Side-chain replacements in a nanobody against a bacterial carboxylesterase

The target was this stretch of pimeloyl-ACP methyl ester carboxylesterase from Pseudomonadota: MKTHHSPMPSGSSGIVSTLPVARPVAGLAGFEHKFATVDGLRLHYVTGGNPQGDVVVLLAGFPESWFAWRKVMGLLAKTYRVVAPDLPGQGDSDRPMDGYDTQTLASHVHGLLQQLGITRYCLAAHDIGA

The starting nanobody was: QVQLQESGGGLVQAGGSLRLSCAASGRTVSRLTIGWFRQAPGKEREFVATIISIIGVTYYTDSVKGRFTISRDNAKNTVYLQMNSLKPDDTAVYYCAAVDPLNADGLDESSYDYWGQGTQVTVSS

Predicted complex (target, then binder):
């Protein structure tokens, strides 16, 4: 078997291959790593759960990533369609030189959700200012 | 520090209802996962229900689904467990517990950091 040297990353934070092949999340059945380009930025997100369920979007504060939510995602997935993006500057998303004010970050999340066809959702956000 | 105080327990006939309260101090219930556990005589403490703070998502053990409802009142900093259609098997000391939402999924008692002292519920046949 000839594979490229894009090995499956272990559970360490933030380093994920950019290859287009689907990537299951280790330890979280039914979840996948995915990428989207939003406002010129490559954003990583993890998604899974019930595709017919109401959407829950999980945002972590810096310096965390989607990984902060790992302990609740499996339970939420029984009912909800779950989306846990890495904000710019987190995890495997792009790290631009600026644009980290709340309004700009919110516009990037909105853009991602629009690309996923998500118009209604519940938002859960961990305390970013702490 | 978070302090929790249960109230509302008592004696009720089978088929009846009770509402338990878990009043919190030290942190707001909107920023905590709050769970209810119960311990019947001679048994280990078991999970009953949880509410995961920020999104208000609730989970119940199978034996209480459809009969018990967990809810919160942020103004009173209190979480409630409404218990309807009570059965003798629901007899137990009921405890509320709290944990930071990111530290646990809310189902495992060992992951909870703060505990109340408990309130007795007795359901007679």

The site combined a helical face of the target, including Ala68, Trp69, Lys71, Val72, Leu75 and Leu76, with strand residues such as Tyr80, Ala124 and His126. The nanobody met this largely nonpolar surface with Ile54, Ile55, Val57 and Tyr59 from its CDR2 loop and Leu102 and Leu107 from CDR3. Numbering runs sequentially along each chain, without an antibody scheme.

All structures and binding changes here were computed by a predictive model, and none was measured. Each mutant carried replacements in the nanobody and was compared with the baseline, the best design up to that point.

Ile55Thr changed a residue that rested against the target's Leu76 and Ala124. Computed binding went down, and the mutant could not be placed reliably on the target. Threonine is smaller and more polar, so it probably suited this greasy patch less well.

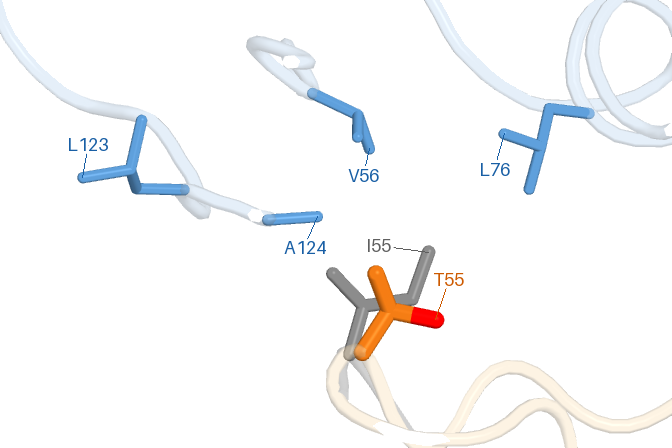
Ile55Thr is overlaid on the earlier pose, with the old side chain gray, the new one orange, and target Val56, Leu76, Leu123 and Ala124 blue. Here and below, any dashes link polar atoms that lie close in one sampled model; the discussion ignores those that don't recur across predictions.

Leu102Tyr replaced the leucine lying against the target's Ala68, Trp69 and His126. It was predicted to impair binding. No dependable arrangement emerged, but one possible cost was burying tyrosine's hydroxyl group without a hydrogen-bond partner.

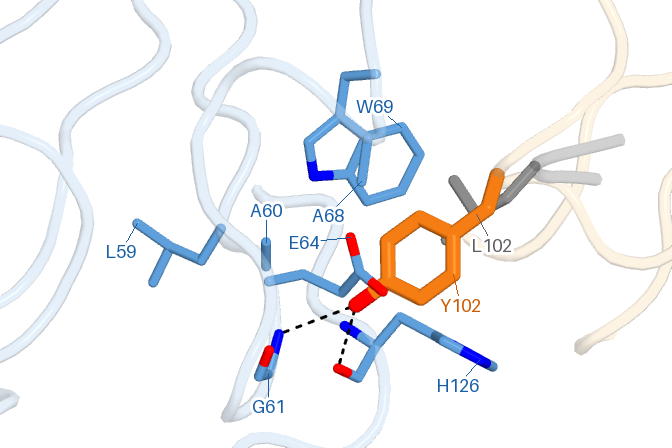
Leu102Tyr is shown with target residues including Glu64, Ala68, Trp69 and His126.

Pro101Val altered a CDR3 proline that only grazed the target's Val72. Computed binding rose sharply, and this mutant became the baseline. The valine itself just brushed Val72 and His126, but the target's Lys71 gained a hydrogen bond from the nanobody's Asn103 and a contact with its Asp105. Removing proline's backbone constraint may have let the loop settle against the helix.

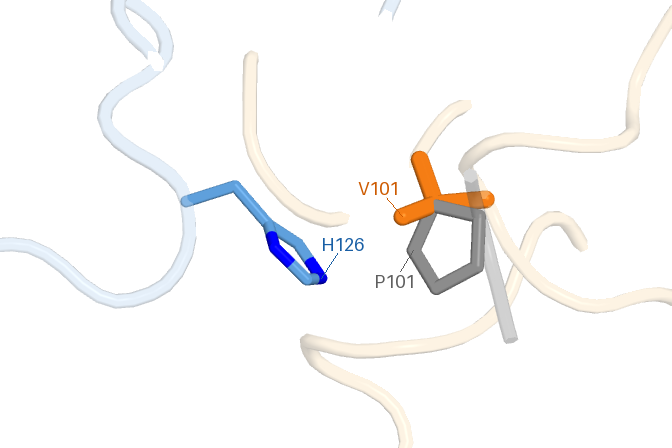
Pro101Val is shown beside target His126.

Tyr59Ser removed a ring that leaned on the target's Leu75. The replacement was predicted to be severely damaging and left the binding position uncertain. Serine was presumably unable to cover the leucine as the broad ring had.

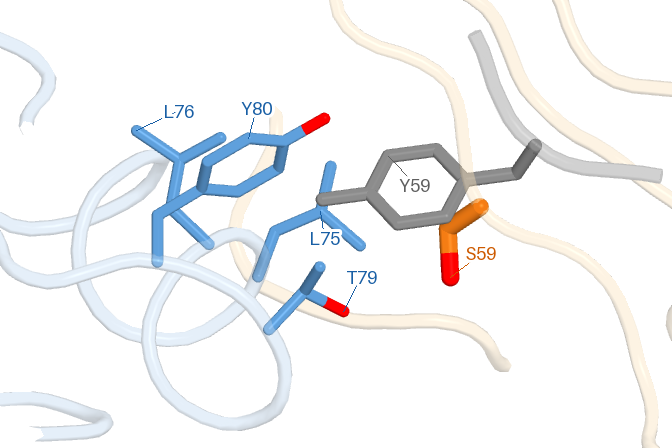
Tyr59Ser is shown with target Leu75, Leu76, Thr79 and Tyr80.

Arg31Asp and Val57Ile came together. Arg31, in CDR1, formed a salt bridge with the target's Asp127, while Val57 contacted its Leu76 and Tyr80. The pair was predicted to improve binding and was carried forward. Asp31 lost the bridge and lightly touched the target's His126, and Ile57 kept both of valine's partners. Its extra carbon may have filled the space better, though neither replacement was tested alone.

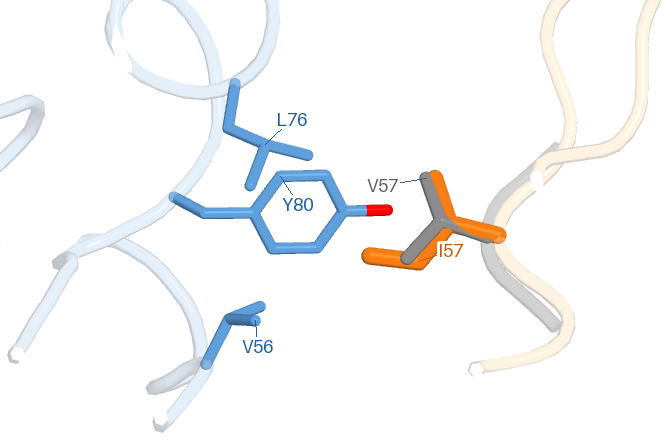
Val57Ile is shown with target Val56, Leu76 and Tyr80.

Tyr59Met and Asp105Ile changed residues that lay against the target's Leu75 and Lys71, respectively. Computed binding fell steeply, with no trustworthy structure to inspect. Losing the flat ring, losing a negative charge beside the lysine, or both could have been responsible.

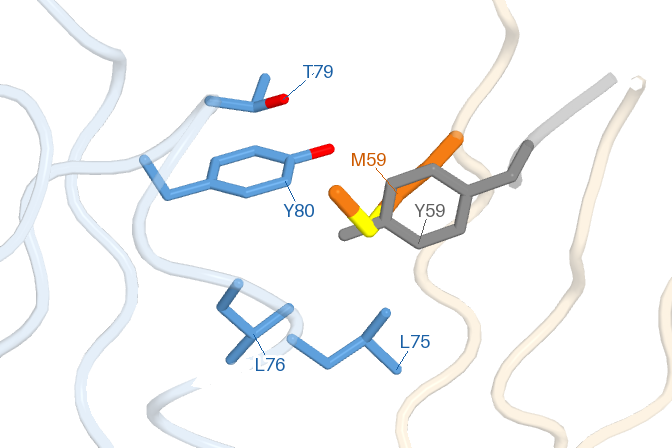
Tyr59Met is shown with target Leu75, Leu76, Thr79 and Tyr80.

Ile52Val shortened a side chain in marginal contact with the target's Leu75 and Leu76. It was predicted to impair binding greatly. Valine kept only the faint Leu75 contact, while the nanobody's Tyr59 gained a hydrogen bond to that residue's backbone. These contacts hardly explained so large a loss; perhaps isoleucine's exact shape supported CDR2.

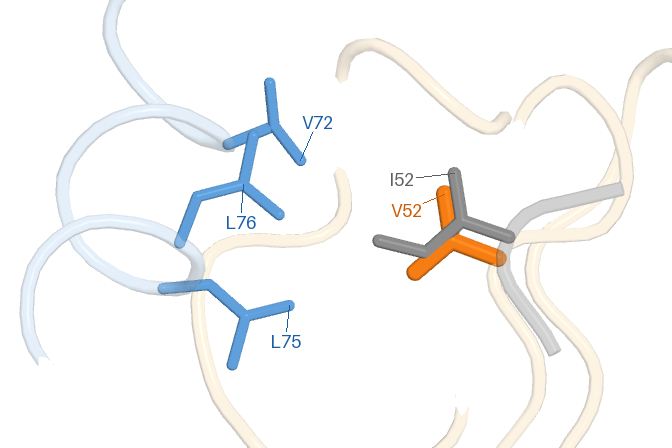
Ile52Val is shown with target Val72, Leu75 and Leu76.

Ile57Thr and Tyr59Asn together replaced the residues covering the target's Leu76, Tyr80 and Leu75. Computed binding dropped far below the baseline, and the model found no convincing placement. Two smaller, polar side chains probably matched this hydrophobic surface poorly, although their effects could not be separated.

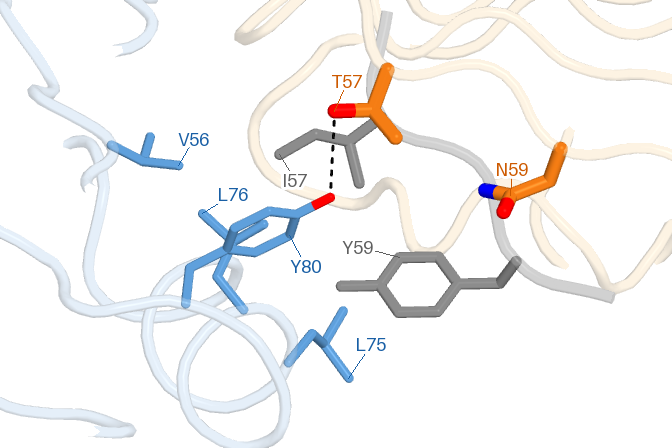
Ile57Thr and Tyr59Asn are shown with target Val56, Leu75, Leu76 and Tyr80.

Ser53Val changed a CDR2 residue with no consistent target contact. It was predicted to be advantageous and joined the baseline. Valine made no lasting contact either, so any benefit was probably indirect, perhaps through a branched side chain steadying the loop.

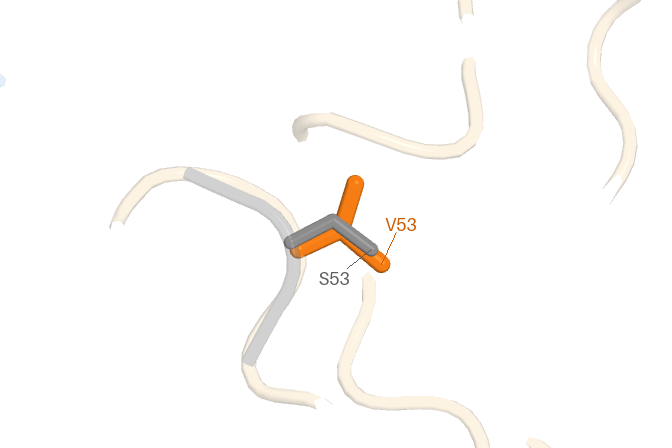
Ser53Val is shown with no target residue near enough to draw.

Ile57Val and Val101Phe were combined, at positions then touching the target's Leu76 and Tyr80, and its His126, respectively. Computed binding declined. Val57 kept the same partners and Phe101 added the target's Trp69. Elsewhere, the nanobody's Ile55 gained contact with Leu76, but its Leu102 lost His126. The new ring may have crowded its neighbor, or the shorter residue 57 may have fitted less snugly.

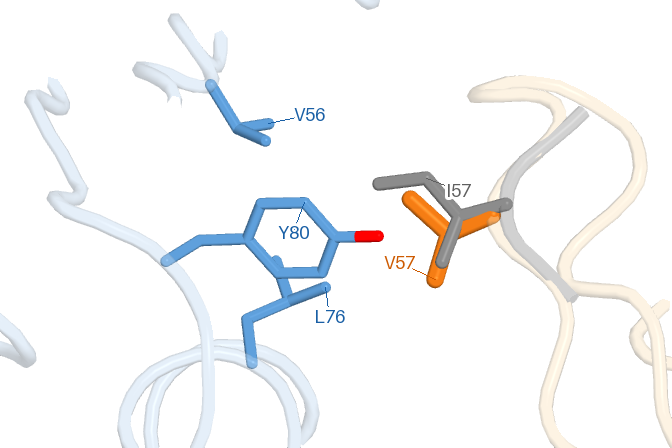
Ile57Val is shown with target Val56, Leu76 and Tyr80.

Asn103Asp put a negative charge on the residue hydrogen-bonded to the target's Lys71. It was predicted to be tolerated, with binding about unchanged, and the baseline kept asparagine. A salt bridge took the place of the hydrogen bond. Its added attraction may have been offset by the cost of stripping water from a charged group.

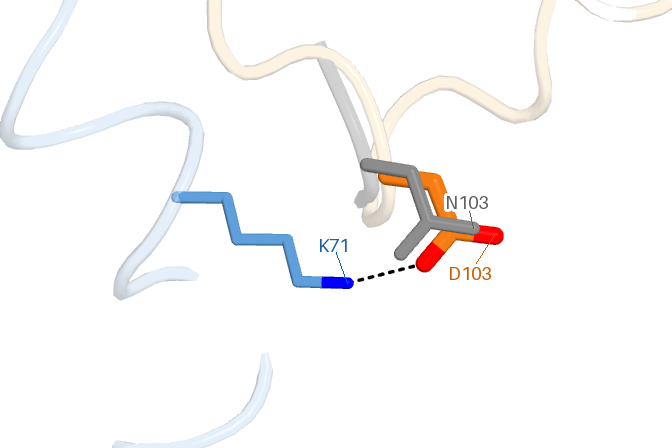
Asn103Asp is shown beside target Lys71.

Asn103Tyr gave that same partner of Lys71 an aromatic ring. Computed binding went down sharply. Tyrosine only skimmed the lysine and the hydrogen bond was gone, suggesting that this position needed a short polar group able to meet the lysine's amine.

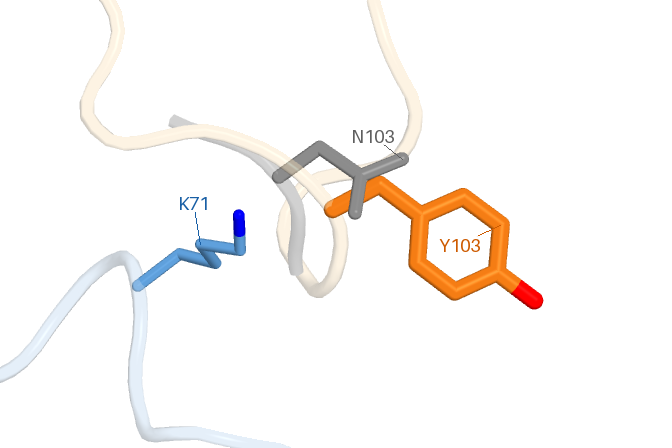
Asn103Tyr is shown beside target Lys71.

Ile55Leu and Leu102Phe were made together. In the baseline, Ile55 contacted the target's Ala124, and Leu102 its Ala68, Trp69 and His126. Computed binding went up, and both were kept. Leu55 now reached the target's Val56, Leu58, Cys122 and Leu123 as well as Ala124, while Phe102 held leucine's partners. The nanobody's Asp31 also gained a hydrogen bond to His126, and its Val101 a contact with Trp69. Leucine's different branching may have fitted the strands better, but the credit belonged to the pair. That phenylalanine was accommodated hinted that tyrosine's earlier difficulty lay in its hydroxyl.

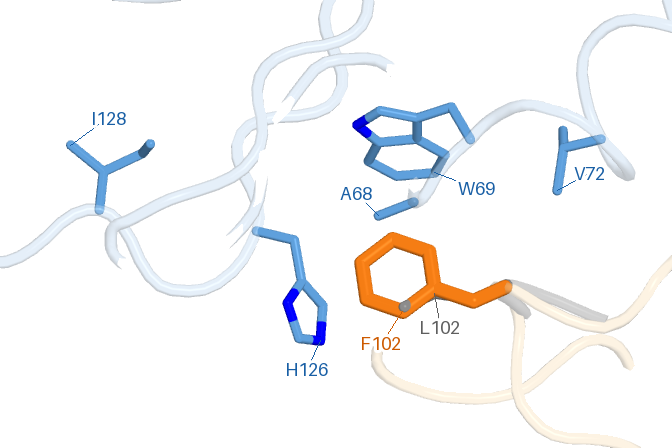
Leu102Phe is shown with target Ala68, Trp69, Val72, His126 and Ile128.

Gly106Ala added a methyl group where CDR3 lightly brushed the target's Leu75. This was predicted to be damaging. Alanine had no stable target contact, the nanobody's Asn103 lost its hydrogen bond to Lys71, and its Leu55 lost Cys122 and Leu123. Glycine may have permitted a loop shape that seated the whole nanobody.

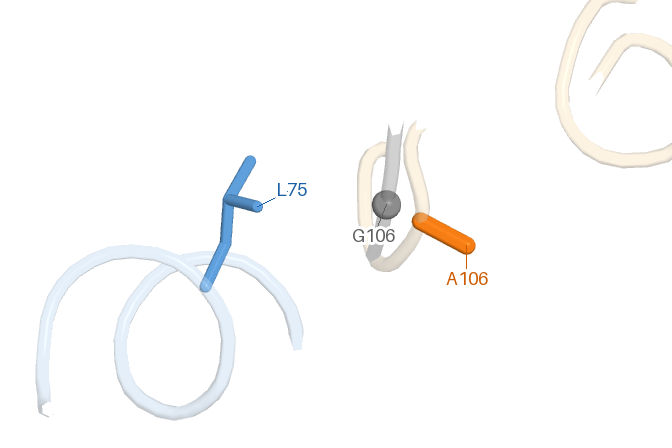
Gly106Ala is shown beside target Leu75.

Ile52Met lengthened a residue making glancing contacts with the target's Val72, Leu75 and Leu76. It was predicted to impair binding severely. Methionine pressed more firmly on Val72 but no longer touched the leucines. Since both a shorter and a longer side chain fared badly, isoleucine's shape probably mattered more than its light contacts suggested.

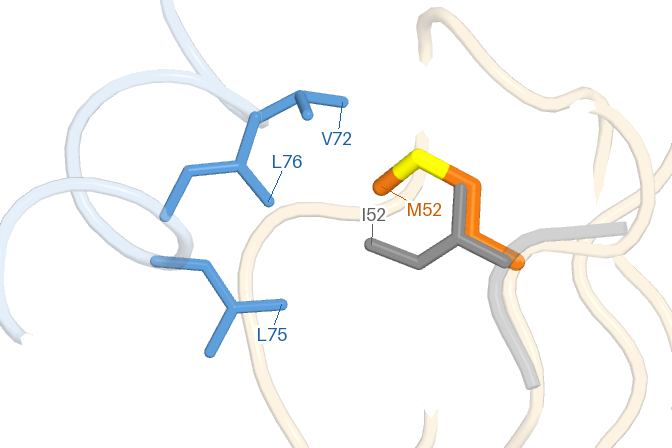
Ile52Met is shown with target Val72, Leu75 and Leu76.

The best design carried Arg31Asp, Ser53Val, Ile55Leu, Val57Ile, Pro101Val and Leu102Phe. Its interface was confidently modelled, and its predicted binding was far better than at the start. Its sequence was: QVQLQESGGGLVQAGGSLRLSCAASGRTVSDLTIGWFRQAPGKEREFVATIIVILGITYYTDSVKGRFTISRDNAKNTVYLQMNSLKPDDTAVYYCAAVDVFNADGLDESSYDYWGQGTQVTVSS

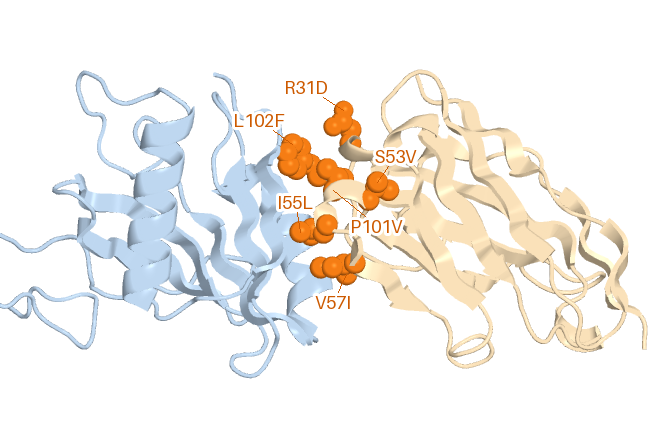
The final complex is shown with the target pale blue, the nanobody pale orange, and side chains that differ from the start as orange spheres.

Overall, the predictions favored a hydrophobic interface with a few well-placed polar groups. In CDR2, that meant Ile54 and Leu55 against the target's strands around Ala124, Ile57 against its Leu76 and Tyr80, and the Tyr59 ring over its Leu75. In CDR3, it meant Val101 and a nonpolar Phe102 around the target's Trp69, Leu107 on its Leu75, and asparagine or aspartate at 103, alongside Asp105, facing its Lys71. Asp31 supplied a hydrogen bond to the target's His126. The predictions also favored the nanobody's Ile52, Val53 and Gly106, despite little or no direct contact. They disfavored threonine at 55, proline at 101, tyrosine at 102 or 103, and every mutant that gave up Tyr59.